Engineer: The binder covers a mostly helical face of ClpS, the ATP-dependent Clp protease adapter protein from Treponema denticola.

The target sequence is: MELKKQAQKGTIISEKFIEPENYRVILLNDDFTPMDFVVAVLISIFNKSQEEAETLMFKVHKTGQASVGIYVYDIATTKCFQVLTAAKNNNFPLQCKVEKV

The starting minibinder, 87 residues long, is: GNLYRRVNSDLYTEEVVEVILKSKNPRDFARRARRNPKAKIFYRFMKRGVKRLREEGETENADIVERLLFGPDFELLKRALEKERRQ

Predicted starting complex, target first:
């Protein structure tokens, strides 16, 4: 995405330049996914610190789900796909959903 | 829908999973996705998602998704999805 190209096209700039971060990614609790796996997901996929990942993991466990980040639609759906694939590769049923804020 | 595959119920549907499973490789997936409206939308959004991740500096996450859907880890993705079909 180039600013020079955008300036010459006017009306296109607003759609490419200002997509709002309007989607939250939510992890759902289950009885089988290890807590350490949830922490690893939060660190690697959602860029959380160890401490924040542990806090969020306990929130998922305690309340049944937690919002783990807010992103533009394309990123939110891609990160959720990553979570589901990582869980499936490890034989865990961890679930992830995307909600509009 | 299938709870194991939730990315978003409108994007990562059972129909999209079926298209992935029928595809021999990423190039075949691209061809099949063009003919299936739901898979076409999924394909487009995931391509955009990879690009957006790279723009945000999340190169490792972008690489992982690109390799799974559009590159050499496509068989790993298919095998994970096949386990769910047996249930």
């Amino acid at each position: 995405m180039e600013l020079k190209k955008q300036a010459q096209k006017g009306t296109i700039i607003s759609e490419k330049f200002i997509e709002p971060e309007n989607y939250r990614v939510i992890l759902l609790n289950d009885d089988f996914t290890p807590m350490d796996f949830v922490v690893a997901v939060l660190i690697s996929i959602f860029n959380k610190s160890q401490e924040e990942a542990e806090t969020l993991m306990f929130k998922v466990h305690k309340t049944g789900q937690a919002s783990v980040g807010i992103y533009v639609y394309d990123i939110a759906t891609t990160k959720c796909f990553q979570v589901l694939t990582a869980a499936k590769n490890n034989n865990f049923p961890l679930q992830c959903k995307v909600e509009k804020v | 829908g299938n709870l194991y595959r939730r990315v978003n119920s409108d994007l990562y549907t059972e129909e999209v999973v079926e298209v992935i499973l029928k595809s021999k490789n990423p190039r075949d997936f691209a061809r099949r996705a063009r003919r299936n409206p739901k898979a076409k939308i999924f394909y487009r959004f995931m391509k955009r998602g990879v690009k957006r991740l790279r723009e945000e500096g999340e190169t490792e996450n972008a690489d992982i998704v690109e390799r799974l859907l559009f590159g050499p880890d496509f068989e790993l993705l298919k095998r994970a999805l096949e386990k769910e079909r047996r249930q």

What does that surface offer?

Analyst: A patch around target T77, T78 and F81, with acidic E19 and D74 toward one end and K88 and N89 toward the other. All structures and binding effects here are inferred by computation rather than measured.

Engineer: Each trial alters the best binder so far, the template. What do the replacements R52Y and A80T do to the start?

Analyst: The variant ranks about the same, so the start remains the template. Binder R52 forms salt bridges with target E19 and D74. Tyrosine gives those up but keeps I75, rests against V72 and D74, and hydrogen-bonds to K5. Binder T80 keeps alanine's contacts with target K88 and N89 and adds a hydrogen bond to N89. Gains and losses may cancel.

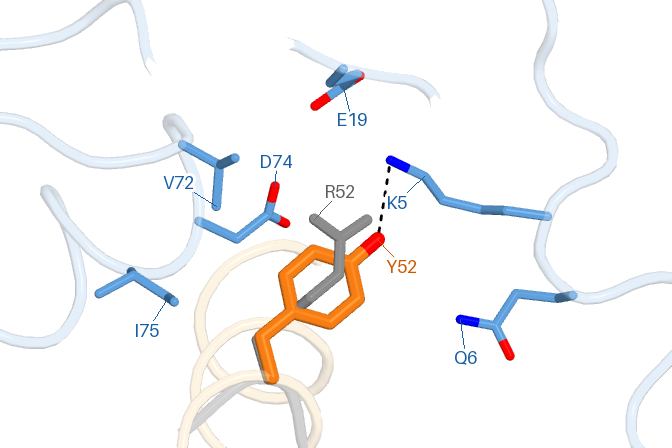
R52Y is shown with the old side chain gray, the new one orange, and target K5, Q6, E19, V72, D74 and I75 blue. Here and below, any dashes link polar atoms that lie close in one sampled model; only those that persist from model to model count as bonds in the text.

Engineer: What about V65S, in helix 5?

Analyst: Predicted affinity falls sharply. Binder V65 nestles against target T78, F81 and Q82, and with serine no reliable complex emerges. This replacement comes alone, suggesting that a small polar side chain cannot stand in for valine's nonpolar packing.

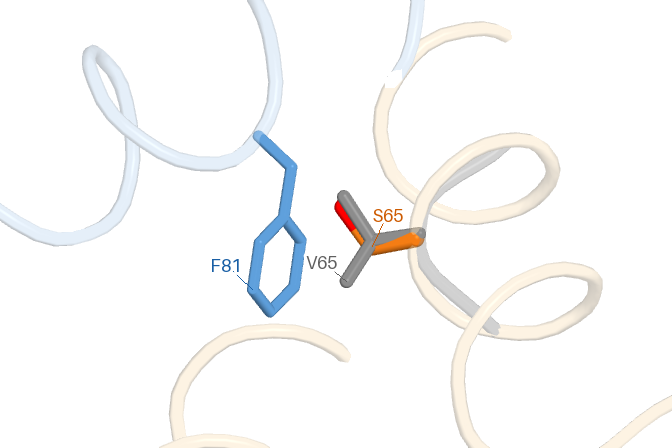
V65S appears beside target F81, with the old binder overlaid on the new pose.

Engineer: And V7F, L76E and A80I together?

Analyst: That design ranks higher and becomes the template. In helix 6, I80 reaches target T85 as well as K88 and N89. In helix 1, F7 grazes target T77, where valine had no consistent partner, while E76, like the leucine before it, only brushes target N89. Isoleucine's larger nonpolar surface may help, but no replacement is isolated.

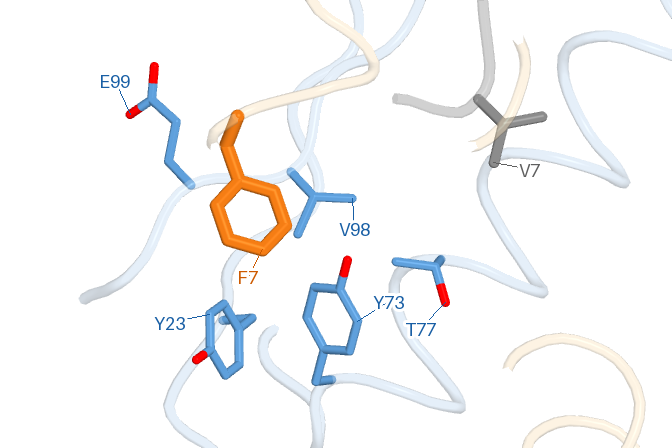
V7F is overlaid near target Y23, Y73, T77, V98 and E99.

Engineer: How does L11F fare in helix 1?

Analyst: Predicted affinity holds about level, and leucine stays. Binder L11 lies against target Y73 and T77, whereas phenylalanine keeps only T77. Hydrogen bonds appear from binder N8 to the target V98 backbone and from binder S9 to target Y73, perhaps compensating.

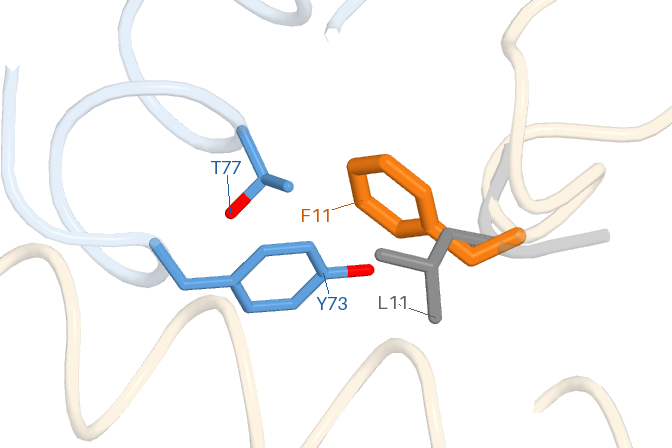
L11F is shown with target Y73 and T77.

Engineer: What happens with G1Y, N2L and I80S?

Analyst: The design is predicted to bind far worse. Binder positions 1 and 2 have no settled contact before or after. Serine at 80 hydrogen-bonds to target N89 but loses isoleucine's packing against T85, K88 and N89, and binder F42 leaves target F81. Lost packing is a plausible cause, though the terminal replacements may contribute.

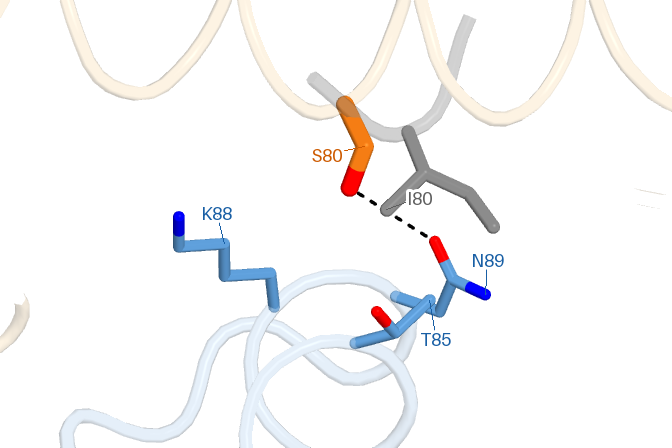
I80S is shown with target T85, K88 and N89.

Engineer: And R5T with E76R?

Analyst: It ranks far lower, with no dependable placement on the target. In the template, binder R5 only skims target Q95, and binder E76 only skims N89. Such light contacts do not explain the drop.

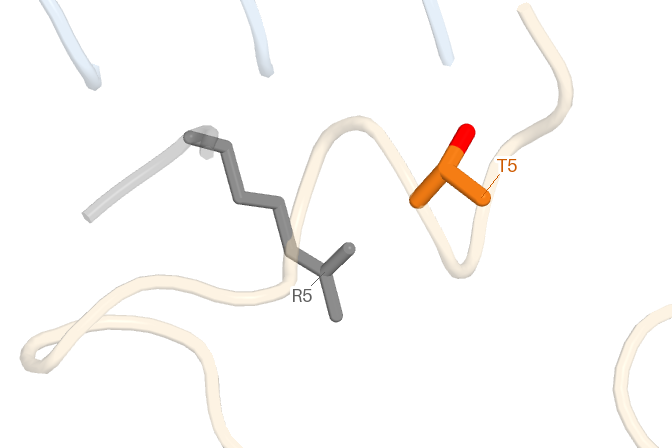
R5T is shown in overlay, with no target residue near enough to draw.

Engineer: What comes of Y12F, V65Y and E84N?

Analyst: A large fall in predicted affinity, and the bound arrangement becomes uncertain. In the template, the loop residue Y12 covers target F81 and L84, V65 also meets F81, and E84 pairs with target K88. Tyrosine may be too bulky at 65, while the other replacements remove a hydroxyl and a charge. Their effects cannot be separated.

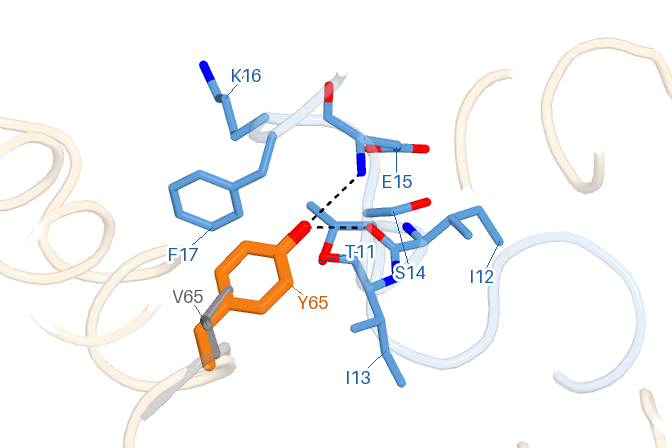
V65Y is overlaid beside target T11 through F17.

Engineer: How about F42W, N61Y and L69W?

Analyst: This variant ranks far lower and has no trustworthy pose. Binder F42 and L69 both lean on target F81, while binder N61 hydrogen-bonds to target Q82 and the I45 backbone. Every replacement adds bulk, so crowding is plausible, as is the loss of asparagine's hydrogen bonds.

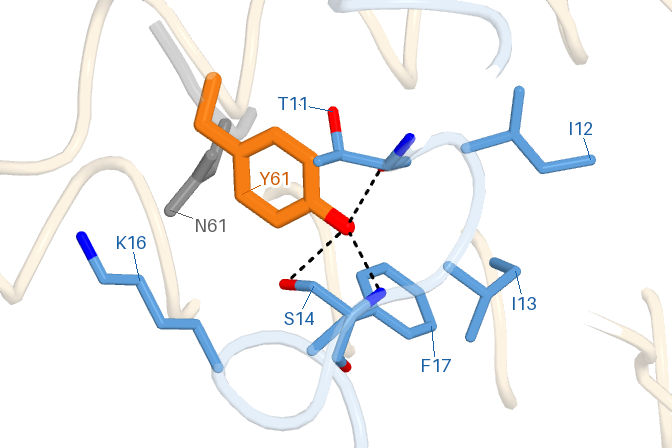
N61Y is overlaid near target T11, I12, I13, S14, K16 and F17.

Engineer: What do Y12A and T13S do in the loop after helix 1?

Analyst: Predicted affinity falls steeply. Alanine no longer reaches target F81 and L84 as tyrosine does, and binder L77 also loses F81. Binder position 13 has no stable partner in either form, so the missing aromatic ring is the likelier cause, though it is not tested alone.

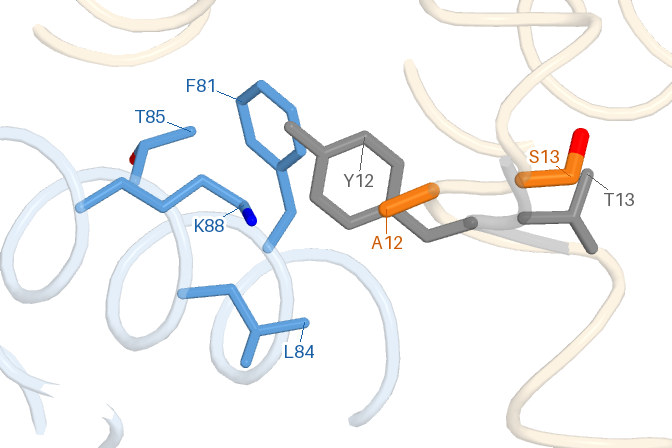
Y12A and T13S are shown with target F81, L84, T85 and K88.

Engineer: And L3T, F7L and I80T?

Analyst: The ranking hardly moves, and the template stands. Binder position 3 loses a faint touch on target Q95, while L7 settles against target L28, Q95 and C96 instead of grazing T77. Binder T80 gives up target T85 but hydrogen-bonds to N89. Unlike serine, it still packs against K88 and N89, perhaps thanks to its methyl group.

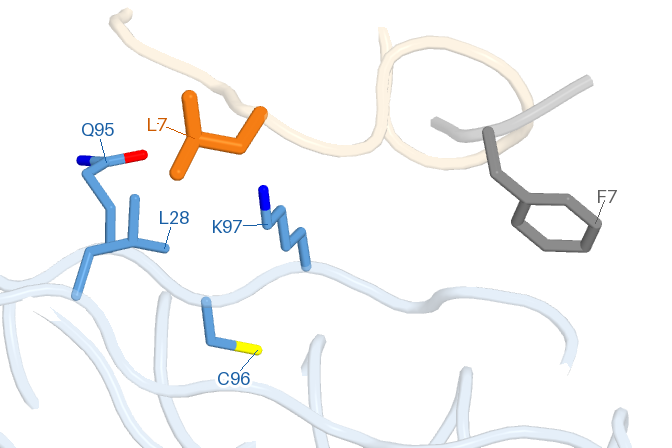
F7L is overlaid beside target L28, Q95, C96 and K97.

Engineer: What about E58N with I64K?

Analyst: The pair is predicted to bind far worse, with no well-defined complex. From its loop, binder E58 hydrogen-bonds to target N47 and forms a salt bridge with K79, while binder I64 just reaches target Q82. Removing the acid and adding a lysine may make this region less welcoming to the target's positive K79.

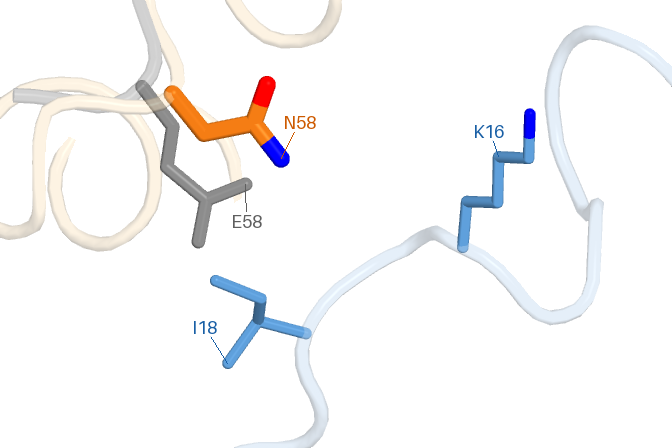
E58N is overlaid near target K16 and I18.

Engineer: How do R5N and I41K fare?

Analyst: They rank slightly higher, and both enter the template. Binder position 5 loses its glancing contact with target Q95, and position 41, in helix 4, has no lasting contact either way. The small gain has no clear explanation at these positions.

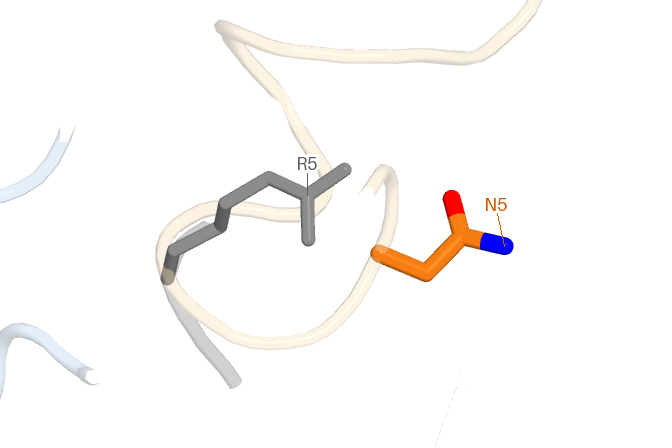
R5N is shown in overlay, with no target residue within drawing range.

Engineer: And K83E, in helix 6?

Analyst: Predicted affinity is essentially unchanged, so lysine stays. Its hydrogen bond to the target N89 backbone gives way to a light touch on N91, while binder Y4 picks up target F92 and P93. That bond appears dispensable, or at least replaceable.

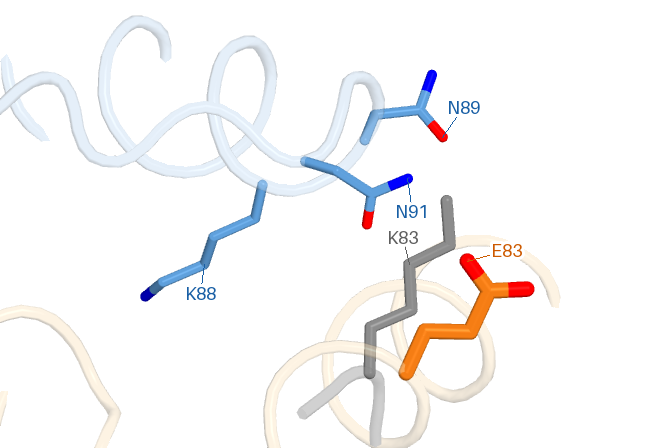
K83E is shown with target K88, N89 and N91.

Engineer: What follows from F7W, R52V and I80E?

Analyst: The design ranks far lower and cannot be placed reliably. In the current template, F7 lies against target T77, C80, L84 and K97, with backbone hydrogen bonds to C96 and V98. Tryptophan may not fit there. Valine cannot make binder R52's salt bridges to target E19 and D74, and glutamate puts a charge where binder I80 packs. Any of these could matter.

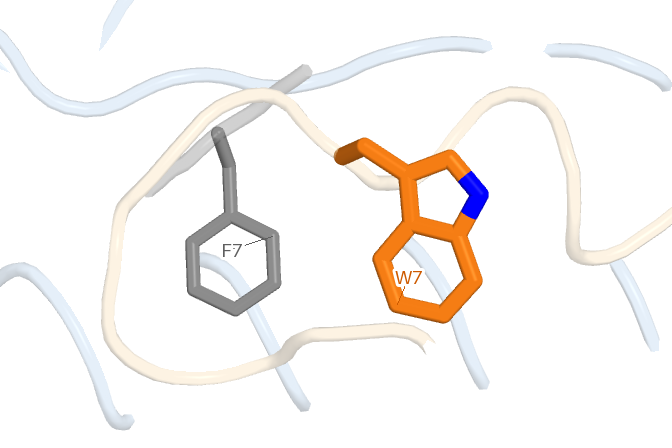
F7W is shown in overlay, with no target residue close enough to include.

Engineer: What about F7Q, M46I and G49Y?

Analyst: Predicted affinity falls a long way, and no convincing pose remains. Glutamine removes binder F7's ring. In helix 4, M46 stretches across target T77, T78 and F81, while G49 sits just within reach of target D74 and T78. A branched isoleucine and a large tyrosine might keep that helix from seating.

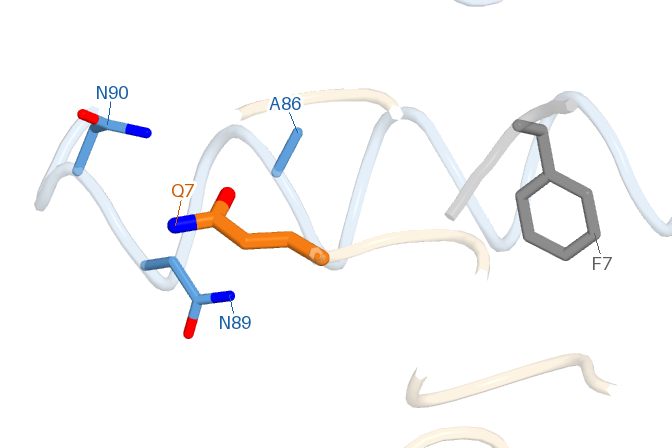
F7Q is overlaid near target A86, N89 and N90.

Engineer: And F45T, in helix 4?

Analyst: It is predicted to bind better and becomes the template. Phenylalanine rests on target Y73, whereas threonine meets both Y73 and D74. The gain belongs to this replacement alone. A smaller, partly polar side chain may suit the border between an aromatic ring and an acid.

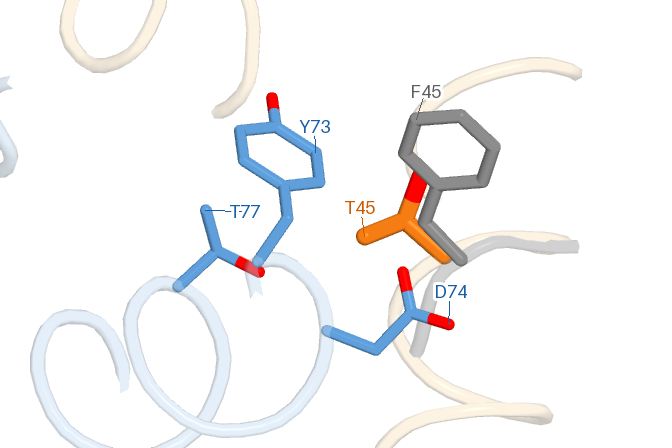
F45T is shown with target Y73, D74 and T77.

Engineer: How does the trial with F42V, M46P and L81W turn out?

Analyst: It ranks lower. Binder V42 loses target F81, and P46 retains only a trace of methionine's contacts, at target T78. Proline may also strain helix 4, and binder R52 loses target D74. Binder W81 gains target F81, where leucine only brushed K88, but apparently does not offset the losses.

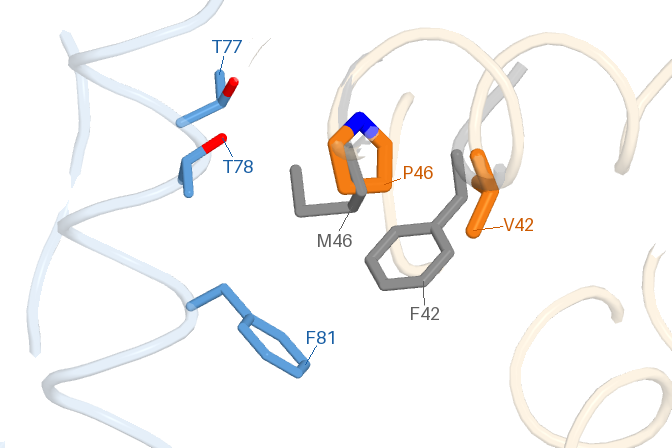
M46P and F42V are shown with target T77, T78 and F81.

Engineer: What do M46K and R48E do?

Analyst: The variant is predicted to bind far worse, and its docking is unresolved. Lysine brings a charge to methionine's place against target T77, T78 and F81. Binder R48 forms a salt bridge with target D74, which glutamate would be expected to repel. Either replacement could be responsible.

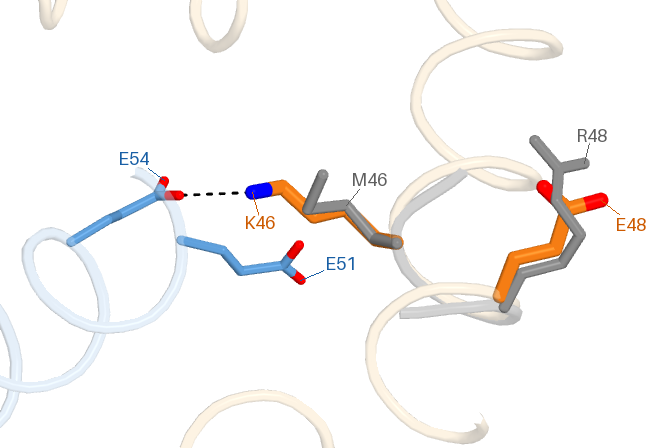
M46K and R48E are overlaid near target E51 and E54.

Engineer: Which design is best overall?

Analyst: The template carrying R5N, V7F, I41K, F45T, L76E and A80I. It ranks far higher than the start, and its interface is predicted with confidence.

Its sequence is: GNLYNRFNSDLYTEEVVEVILKSKNPRDFARRARRNPKAKKFYRTMKRGVKRLREEGETENADIVERLLFGPDFEELKRILEKERRQ

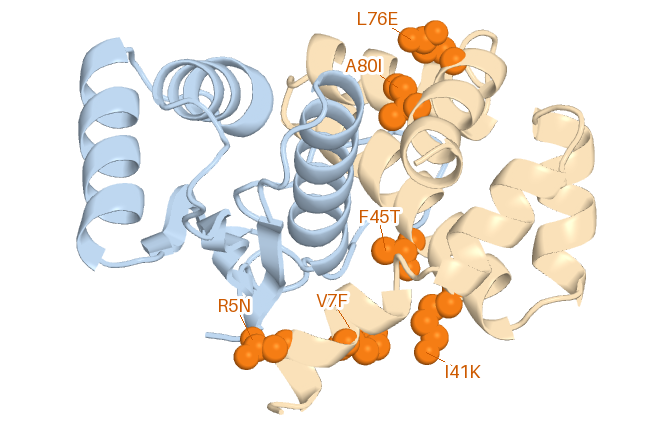
The whole final complex is shown with the target pale blue, the binder pale orange, and side chains that differ from the start as orange spheres.

Engineer: So what does this target want from a binder?

Analyst: The predictions favor a fitted, largely nonpolar cover over target F81 and its neighbors: aromatic rings at binder 12 and 42, methionine at 46, valine at 65, and leucines at 69 and 77. Around it, they favor complementary polar groups, with binder R48 and R52 facing target D74, binder E58 facing K79, and binder N61 bonding to Q82, although tyrosine appears tolerable at 52. At the edges, they prefer threonine to phenylalanine at binder 45, and a side chain at 80 that packs against target K88 and N89, as isoleucine and threonine do.

They disfavor serine at binder 65. With less certainty, because those replacements come in groups, they also disfavor removing the ring at 12, adding bulk around the central patch, placing proline or a charge at 46, putting serine or glutamate at 80, and losing the charges that match target D74 and K79.